The target is an HNH endonuclease from a Bacillota bacterium, possibly just one domain of it. The site is a patch of largely nonpolar strand residues, bordered by loops that carry several arginines.

Target sequence: MMVKIRNGHTHALARRTTRQLQHRHLVLAISDRPLVLRSGEHVHRLRTLTTYDRRHAHAINGLSGIDVDIPGTNMHFHRVNAPTSIDRAHRHRLIARSRRAPDIAPAVVRAALRKLR

Starting design, a 90-residue minibinder: MEKDDDFDWEERLEVIKRLRRKLRDRMRQPRLSEEFREYLDEMSEFLKLREYVIKRNKGNPRAVNREFFEMFDEFFEDLNYVEAAERDSS

A model of the two together, with the target as the first chain:
């Protein structure tokens, strides 16, 4: 069970997919708002298309990893490892780190955790 | 007279430029924390890359989709809340 933070940060991400059939695609994504887990950590959904290369594109609809703290700051990032849709009998993977965003305020996390009960 | 499904990469490029200007204007506000300014700056650099990619793919109907712009609308709606939350967490 997860709770979406309606007024929360998002992450940008720019990365080429893995190579398959001698090509890659570029992913330029902005995530959805945070989804708070029972642990108090959070993830983001990515819903996007790759660039159009070799006369096709792929969709990505997946979740990031949990927030990774950046020591000495109030900022974090997420790792992403998600498959693309299959198109033209193949798929790629998106393996990336997101760009940084501010941490969720502890009171907001606590409010979200109360809804999970 | 125009069809609703006509692709106009030039129009989408202009929207990206407008979003970058909105970010630049927001970054000029006084008393931004270093971390919130960095958040805005990373988003601005991301849009610059998006603009570059659109220019390379001109004429491609899938260069930028509607969901991308909708998520930026949400991003801008949330900025004051994100700024307030960042200050409370420090």
């Amino acid at each position: 069970m997860m709770v979406k933070i309606r007024n929360g940060h998002t992450h940008a991400l720019a990365r080429r997919t893995t190579r398959q059939l001698q090509h890659r695609h570029l992913v330029l994504a902005i995530s959805d708002r945070p989804l708070v887990l029972r642990s108090g950590e959070h993830v983001h959904r990515l819903r996007t298309l790759t660039t159009y290369d070799r006369r096709h594109a792929h969709a990505i609809n997946g979740l990031s990893g949990i927030d990774v703290d950046i020591p000495g700051t109030n900022m974090h990032f997420h790792r992403v490892n998600a498959p693309t849709s299959i198109d033209r009998a193949h798929r790629h993977r998106l393996i990336a780190r997101s760009r940084r965003a501010p941490d969720i305020a502890p009171a907001v996390v606590r409010a979200a955790l109360r809804k999970l009960r | 007279m125009e069809k609703d499904d006509d692709f106009d990469w030039e129009e989408r490029l202009e929207v990206i430029k407008r979003l970058r200007r909105k970010l630049r204007d927001r970054m000029r506000q006084p008393r931004l924390s270093e971390e919130f300014r960095e958040y805005l700056d990373e988003m601005s650099e991301f849009l610059k890359l998006r603009e570059y990619v659109i220019k390379r793919n001109k004429g491609n109907p899938r260069a930028v989709n509607r969901e991308f712009f909708e998520m930026f609308d949400e991003f801008f709606e949330d900025l004051n809340y994100v700024e307030a939350a960042e200050r409370d967490s420090s």

All structures and outcomes here are computed, and none has been tested at the bench.

Residues belong to the binder unless I label them as the target's. Initially, helix 3 lays M43, F46 and L49 across target A12, L28 and I30, while E38 and E42 pair with target R100. The following loop reaches target L49 and Y52. Helix 4 sets M71 and F72 against target I30 and turns three acidic side chains toward target R33. Each step modifies the current lead, beginning with this design.

Step 1 combines F68L and M71K, and the predicted verdict is detrimental. Both sit in helix 4. L68 meets target I30, which the phenylalanine only grazes. K71 keeps methionine's contact with target I30 and adds a salt bridge to target D32, but also approaches the positive target R47. Repulsion may offset the new pairing, though the cost could equally come from shrinking F68.

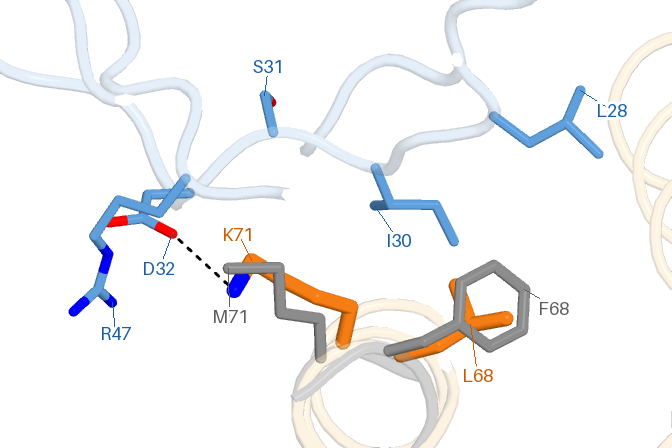
M71K and F68L beside target I30, D32 and R47, with old side chains in gray, new ones in orange and target residues in blue. In every panel, a dashed line is a polar contact in that particular model; the text counts only contacts that most of the models share.

Step 2, E38D with V64A, is placed far below the current lead by the prediction. E38 in helix 3 forms a salt bridge with target R100, while V64 in the loop has no stable partner. Aspartate keeps the charge with less reach, but the variant has no reliable modelled placement, so its contacts can't explain the drop.

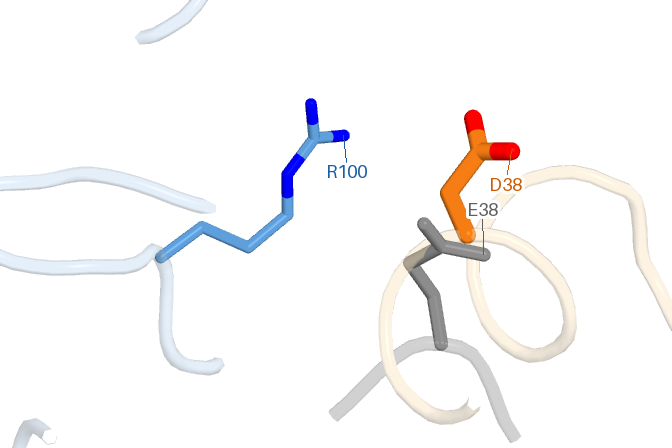
E38D shown with target R100.

Here's the takeaway for step 3, F46W with F75Y: predicted binding deteriorates sharply. F46 in helix 3 rests on target A12, L13, L28 and A29, and F75 in helix 4 on target T10. Both replacements are larger and add a polar group. Crowding is plausible, but there is no trustworthy complex to check that against.

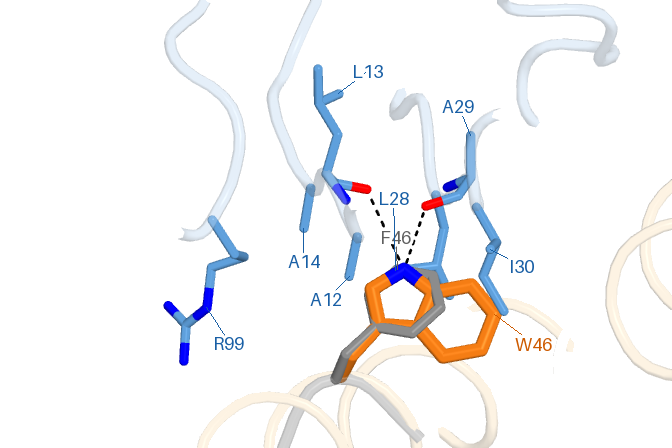
F46W among target A12, L13, L28 and A29.

After step 4, L49H with S89T, expected binding is greatly reduced. H49 still touches target L28, and position 89, at the end of helix 4, goes from glancing contacts to no steady ones. The binder shifts, losing the E67 salt bridge to target R47 and the E42 hydrogen bond to the target R100 backbone. Polar histidine may be a poor substitute in a leucine-to-leucine contact.

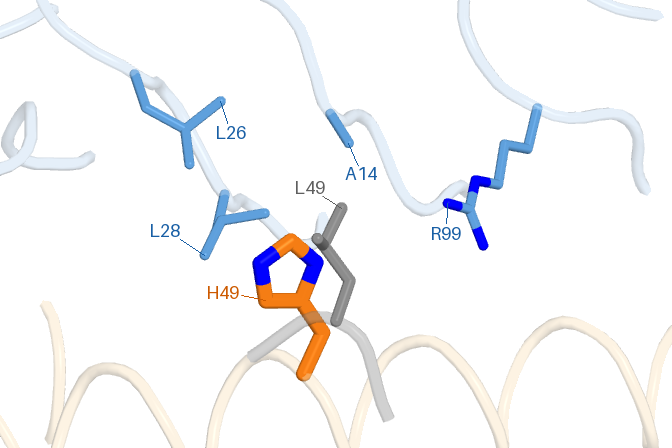
L49H near target A14, L26 and L28.

Step 5 brings M71V and S90Y, with a strongly unfavorable predicted effect. M71 lies against target I30, whereas the terminal S90 only brushes target N74. Short, branched valine has less reach and suits a helix less well, which might matter here. The variant's binding mode is too uncertain to assign blame.

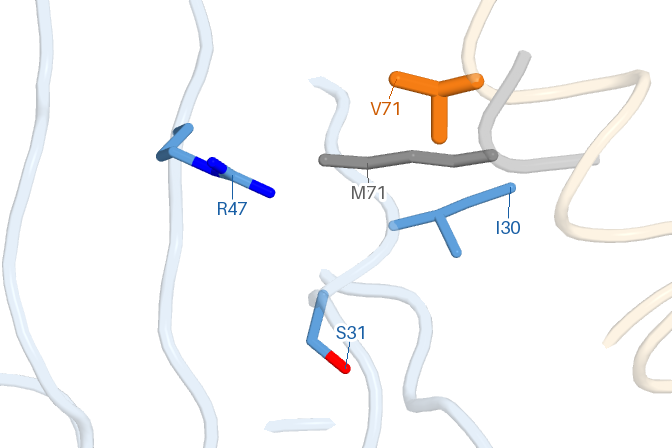
M71V beside target I30, S31 and R47.

For step 6, F46Y with Y81W, the computed verdict is highly detrimental. W81 in helix 4 keeps tyrosine's contact with target N7. Y46 stays on the strands and gains a hydrogen bond to the target A29 backbone, but the binder moves: M43 leaves target I30, and E42 loses hydrogen bonds to target R99 and R100. Accommodating the hydroxyl may cost more than its bond returns.

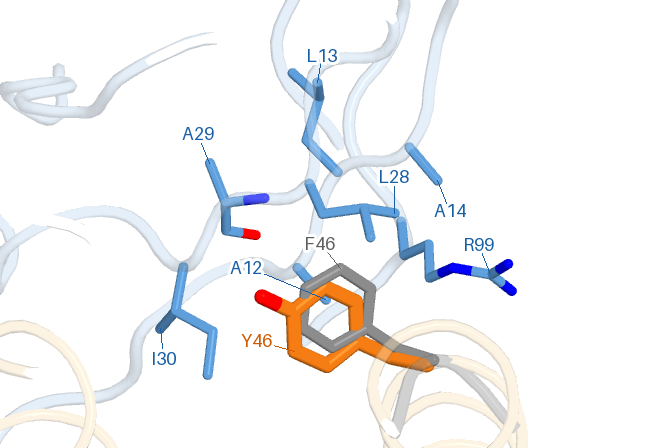
F46Y with target A12, L28, A29 and I30.

Step 7, E38L with E42D, comes out level with the current lead in the prediction. L38 gives up the salt bridge to target R100 but lies against that arginine and target M75. One helical turn along, D42 keeps its own bridge to target R100 while losing the hydrogen bond to its backbone. A charge at 38 seems dispensable here. The starting design remains the lead.

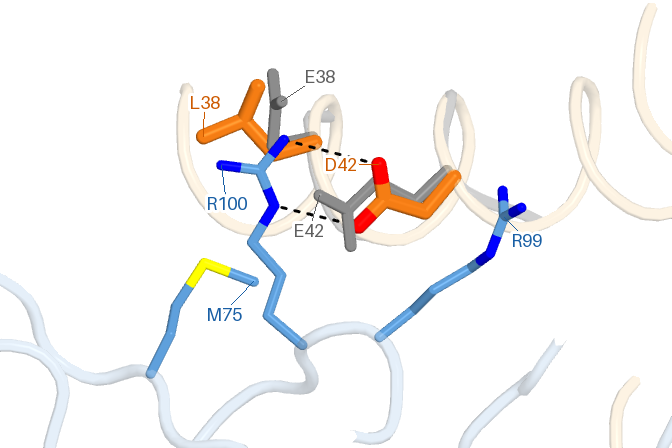
E42D and E38L beside target M75, R99 and R100.

The takeaway for step 8, R62H with D78E, is that modelled binding falls steeply. In the lead, loop residue R62 leans on target Y52, and D78 in helix 4 touches target N7, hydrogen-bonds to the target G8 backbone and pairs with target R33. The variant finds no convincing placement, leaving the cause unresolved.

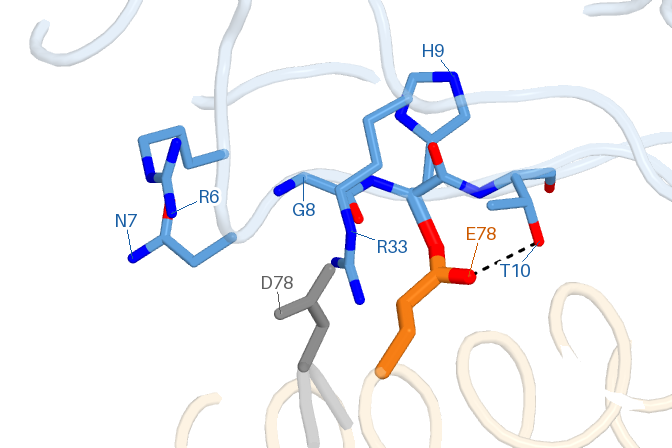
D78E near target N7, G8 and R33.

After step 9, R62F with A63P, predicted binding is improved. F62 lies on target L28 and T51, where arginine met target Y52. Position 63, previously without a steady partner, now sets proline against target L49 and Y52, and neighboring P61 gains a backbone-to-backbone hydrogen bond with target Y52. Proline may stiffen the loop while phenylalanine covers nonpolar surface, apparently outweighing two hydrogen bonds lost at E42. Both swaps carry forward.

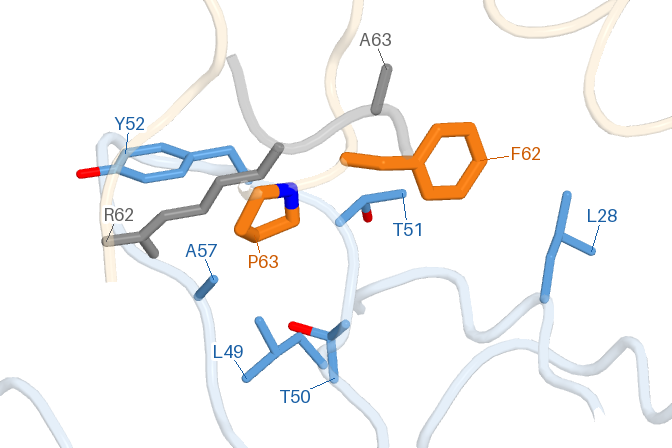
A63P and R62F with target L28, L49, T51 and Y52, the old binder superimposed on the new pose.

Step 10 introduces Y81K and V82E, and the computed effect is unfavorable. In the current lead, both helix 4 residues touch target N7, and Y81 also reaches target V108. Neither charged replacement holds a contact, so the likely cost is packing lost without any salt bridge to the target in return.

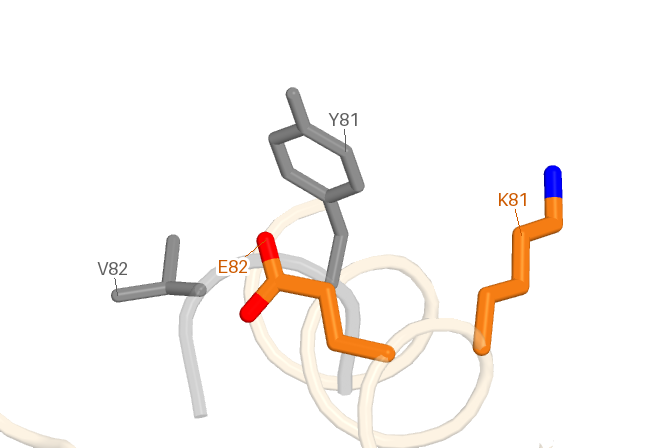
V82E and Y81K, with the old binder overlaid on the new pose.

Step 11 pairs E45M with Y81F, and the predicted verdict is inconsequential. Position 45 in helix 3 only skims target R99 with either side chain. F81 trades target N7 and V108 for target R6, suggesting that a ring can find a partner here without the hydroxyl. Neither swap is kept.

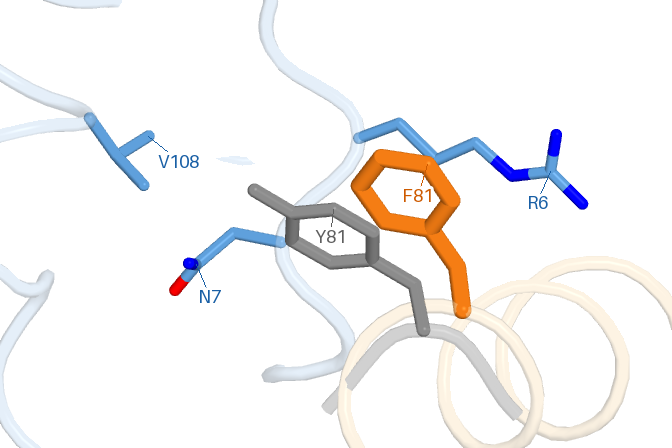
Y81F near target R6, N7 and V108.

Step 12, F75R with E77R, lands far below the current lead in predicted binding. R75 retains the contact with target T10 and adds a salt bridge to target D32. R77 has no steady partner, where glutamate was marginally in touch with target R6 and R33. F36 also loses target P102. Extra positive charge on helix 4 may be unwelcome near those arginines, and arginine may replace the ring's packing poorly.

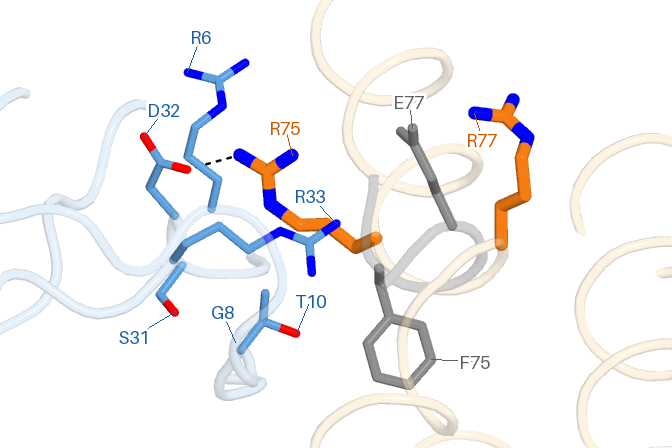
F75R and E77R beside target R6, T10, D32 and R33.

Here's the upshot of step 13, M43Y with L49R: expected binding deteriorates severely. M43 sits only loosely against the target in this lead, while Y43 contacts target A12 and I30 and hydrogen-bonds to target T10. However, F75 loses target T10, and R49 puts a charged side chain against target L28. Either crowding or that mismatch could outweigh the added contacts.

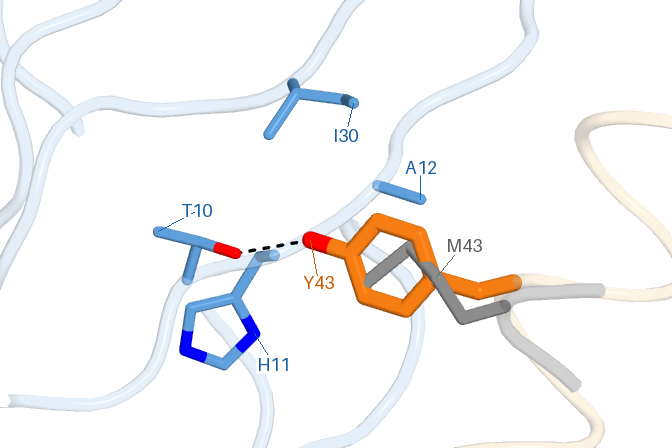
M43Y among target T10, H11, A12 and I30.

After step 14, F46T with L49A, modelled binding is reduced. F46 covers target A12, L28, A29 and R99, whereas threonine hardly reaches the surface. A49 still touches target L28, but with much less side chain. Shrinking both probably leaves the nonpolar patch underfilled.

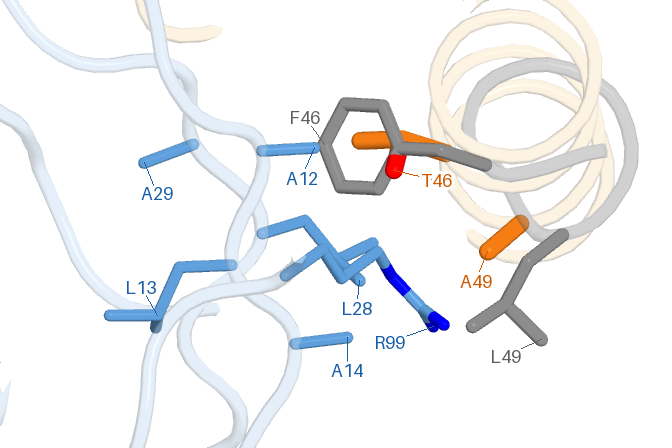
F46T and L49A with target A12, L28, A29 and R99.

Step 15 makes the swaps V64A and D78F, with a favorable predicted effect. Position 64 just grazes target L49 before and after. D78 touches target R6 and pairs with target R33, while F78 instead settles on target G8, H9 and P102. A ring spanning two target loops may be worth more than an exposed salt bridge. The contacts point to D78F, although it isn't tested alone, and both swaps join the current lead.

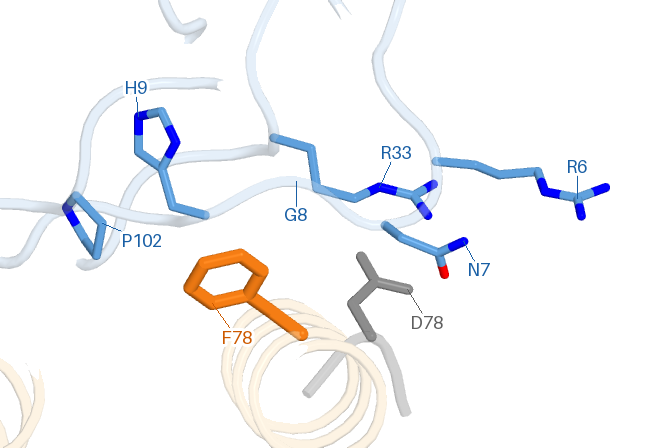
D78F near target G8, H9, R33 and P102.

For step 16, V53Y with F78N, the modelled verdict is detrimental. Y53 in helix 3 makes fuller contact with target L26 than valine does. N78, however, touches target N7 in place of target G8, H9 and P102. That fits the idea that the ring at 78 supplies packing a small polar side chain can't.

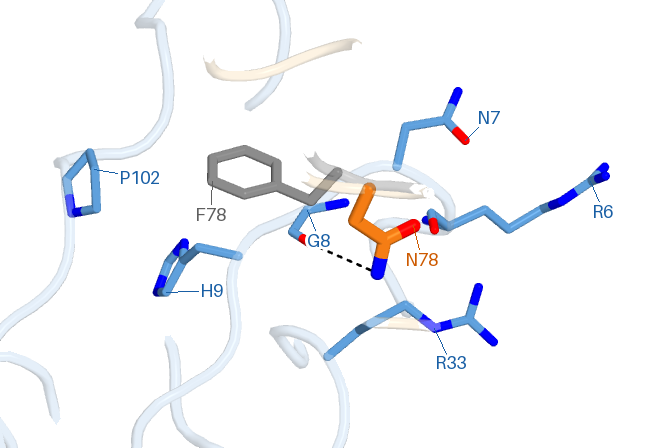
F78N near target N7, G8, H9 and P102.

Step 17, E35D with M71K, is predicted to sit level with the current lead. D35 in helix 3 preserves the hydrogen bond to the target N74 backbone. K71 keeps methionine's contact with target I30 and again lies between attractive target D32 and repulsive target R47. This hints that F68L contributed to the loss in step 1, though the backgrounds differ. The lead is unchanged.

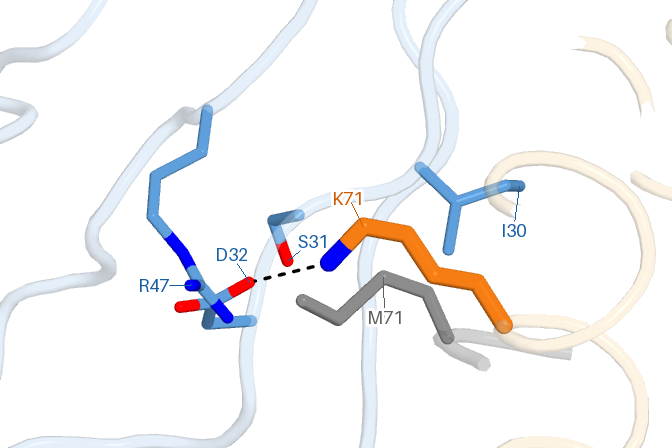
M71K with target I30, S31, D32 and R47.

The takeaway for step 18, E42D with V53Y, is that computed binding holds steady. D42 keeps the salt bridge to target R100 but loses the backbone hydrogen bond to target R99, and Y53 again reaches target L26. Neither is adopted. Since tyrosine is tolerated here, F78N looks the likelier cause of the drop in step 16.

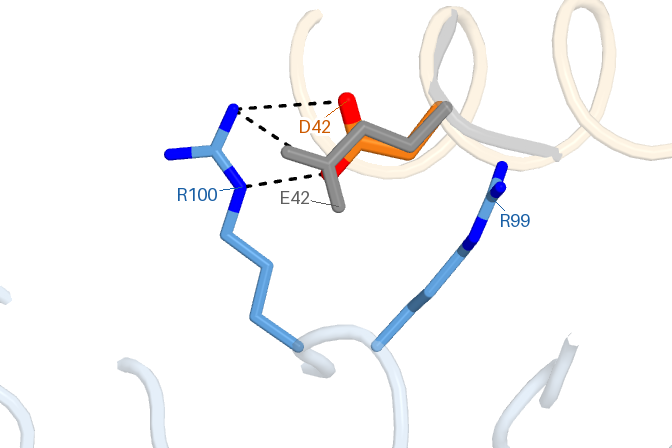
E42D beside target R99 and R100.

After step 19, F46L with M71K, expected binding is essentially unchanged. L46 keeps target A12 and L28 and exchanges target A29 for I30, while K71 has the same mixed electrostatics as before. Position 46 apparently needs a well-sized hydrophobe more than an aromatic ring. These swaps aren't retained.

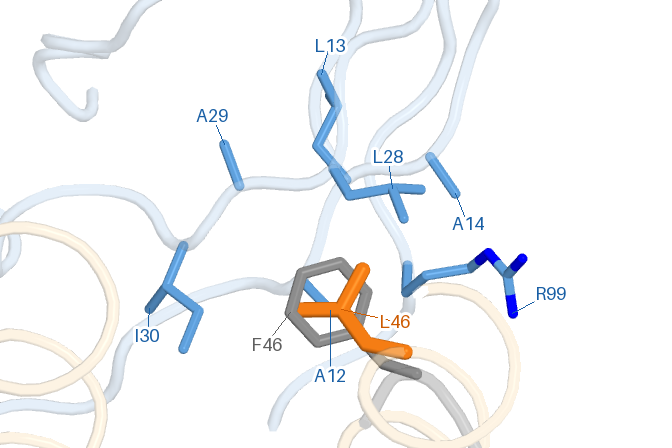
F46L among target A12, L28, A29 and I30.

The best design overall is the one from step 15, carrying R62F, A63P, V64A and D78F. It is predicted to bind better than the start, with a confidently modelled interface.

Final sequence: MEKDDDFDWEERLEVIKRLRRKLRDRMRQPRLSEEFREYLDEMSEFLKLREYVIKRNKGNPFPANREFFEMFDEFFEFLNYVEAAERDSS

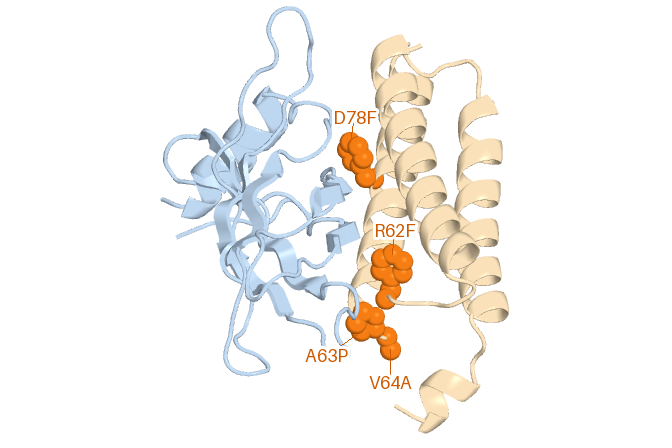
The whole final complex, with the target in pale blue, the binder in pale orange and side chains that differ from the start as orange spheres.

For this target, the predictions favor a snug nonpolar center with more packing at its edges. Because the swaps come in pairs, preferences at single positions are inferences. The center is M43, F46, L49, F68, M71 and F72, covering target A12, L28 and I30. Phenylalanine or leucine suits 46, leucine suits 49, and 71 seems to want a long, flexible side chain. At the edges, the favored choices are F62 with P63 against target L28, L49, T51 and Y52, phenylalanine at 78 against target G8, H9 and P102, and tyrosine or phenylalanine at 81. Either acid serves at 35, facing target N74, and at 42, facing target R100.

The predictions argue against larger or polar side chains at 46, polar or tiny ones at 49, charges replacing the packing at 81 and 82, and arginines at 75 and 77. They also caution against trusting a new hydrogen bond or salt bridge by itself: several variants gain one and fare worse, while both predicted improvements replace a charged residue with a phenylalanine that finds target surface to cover.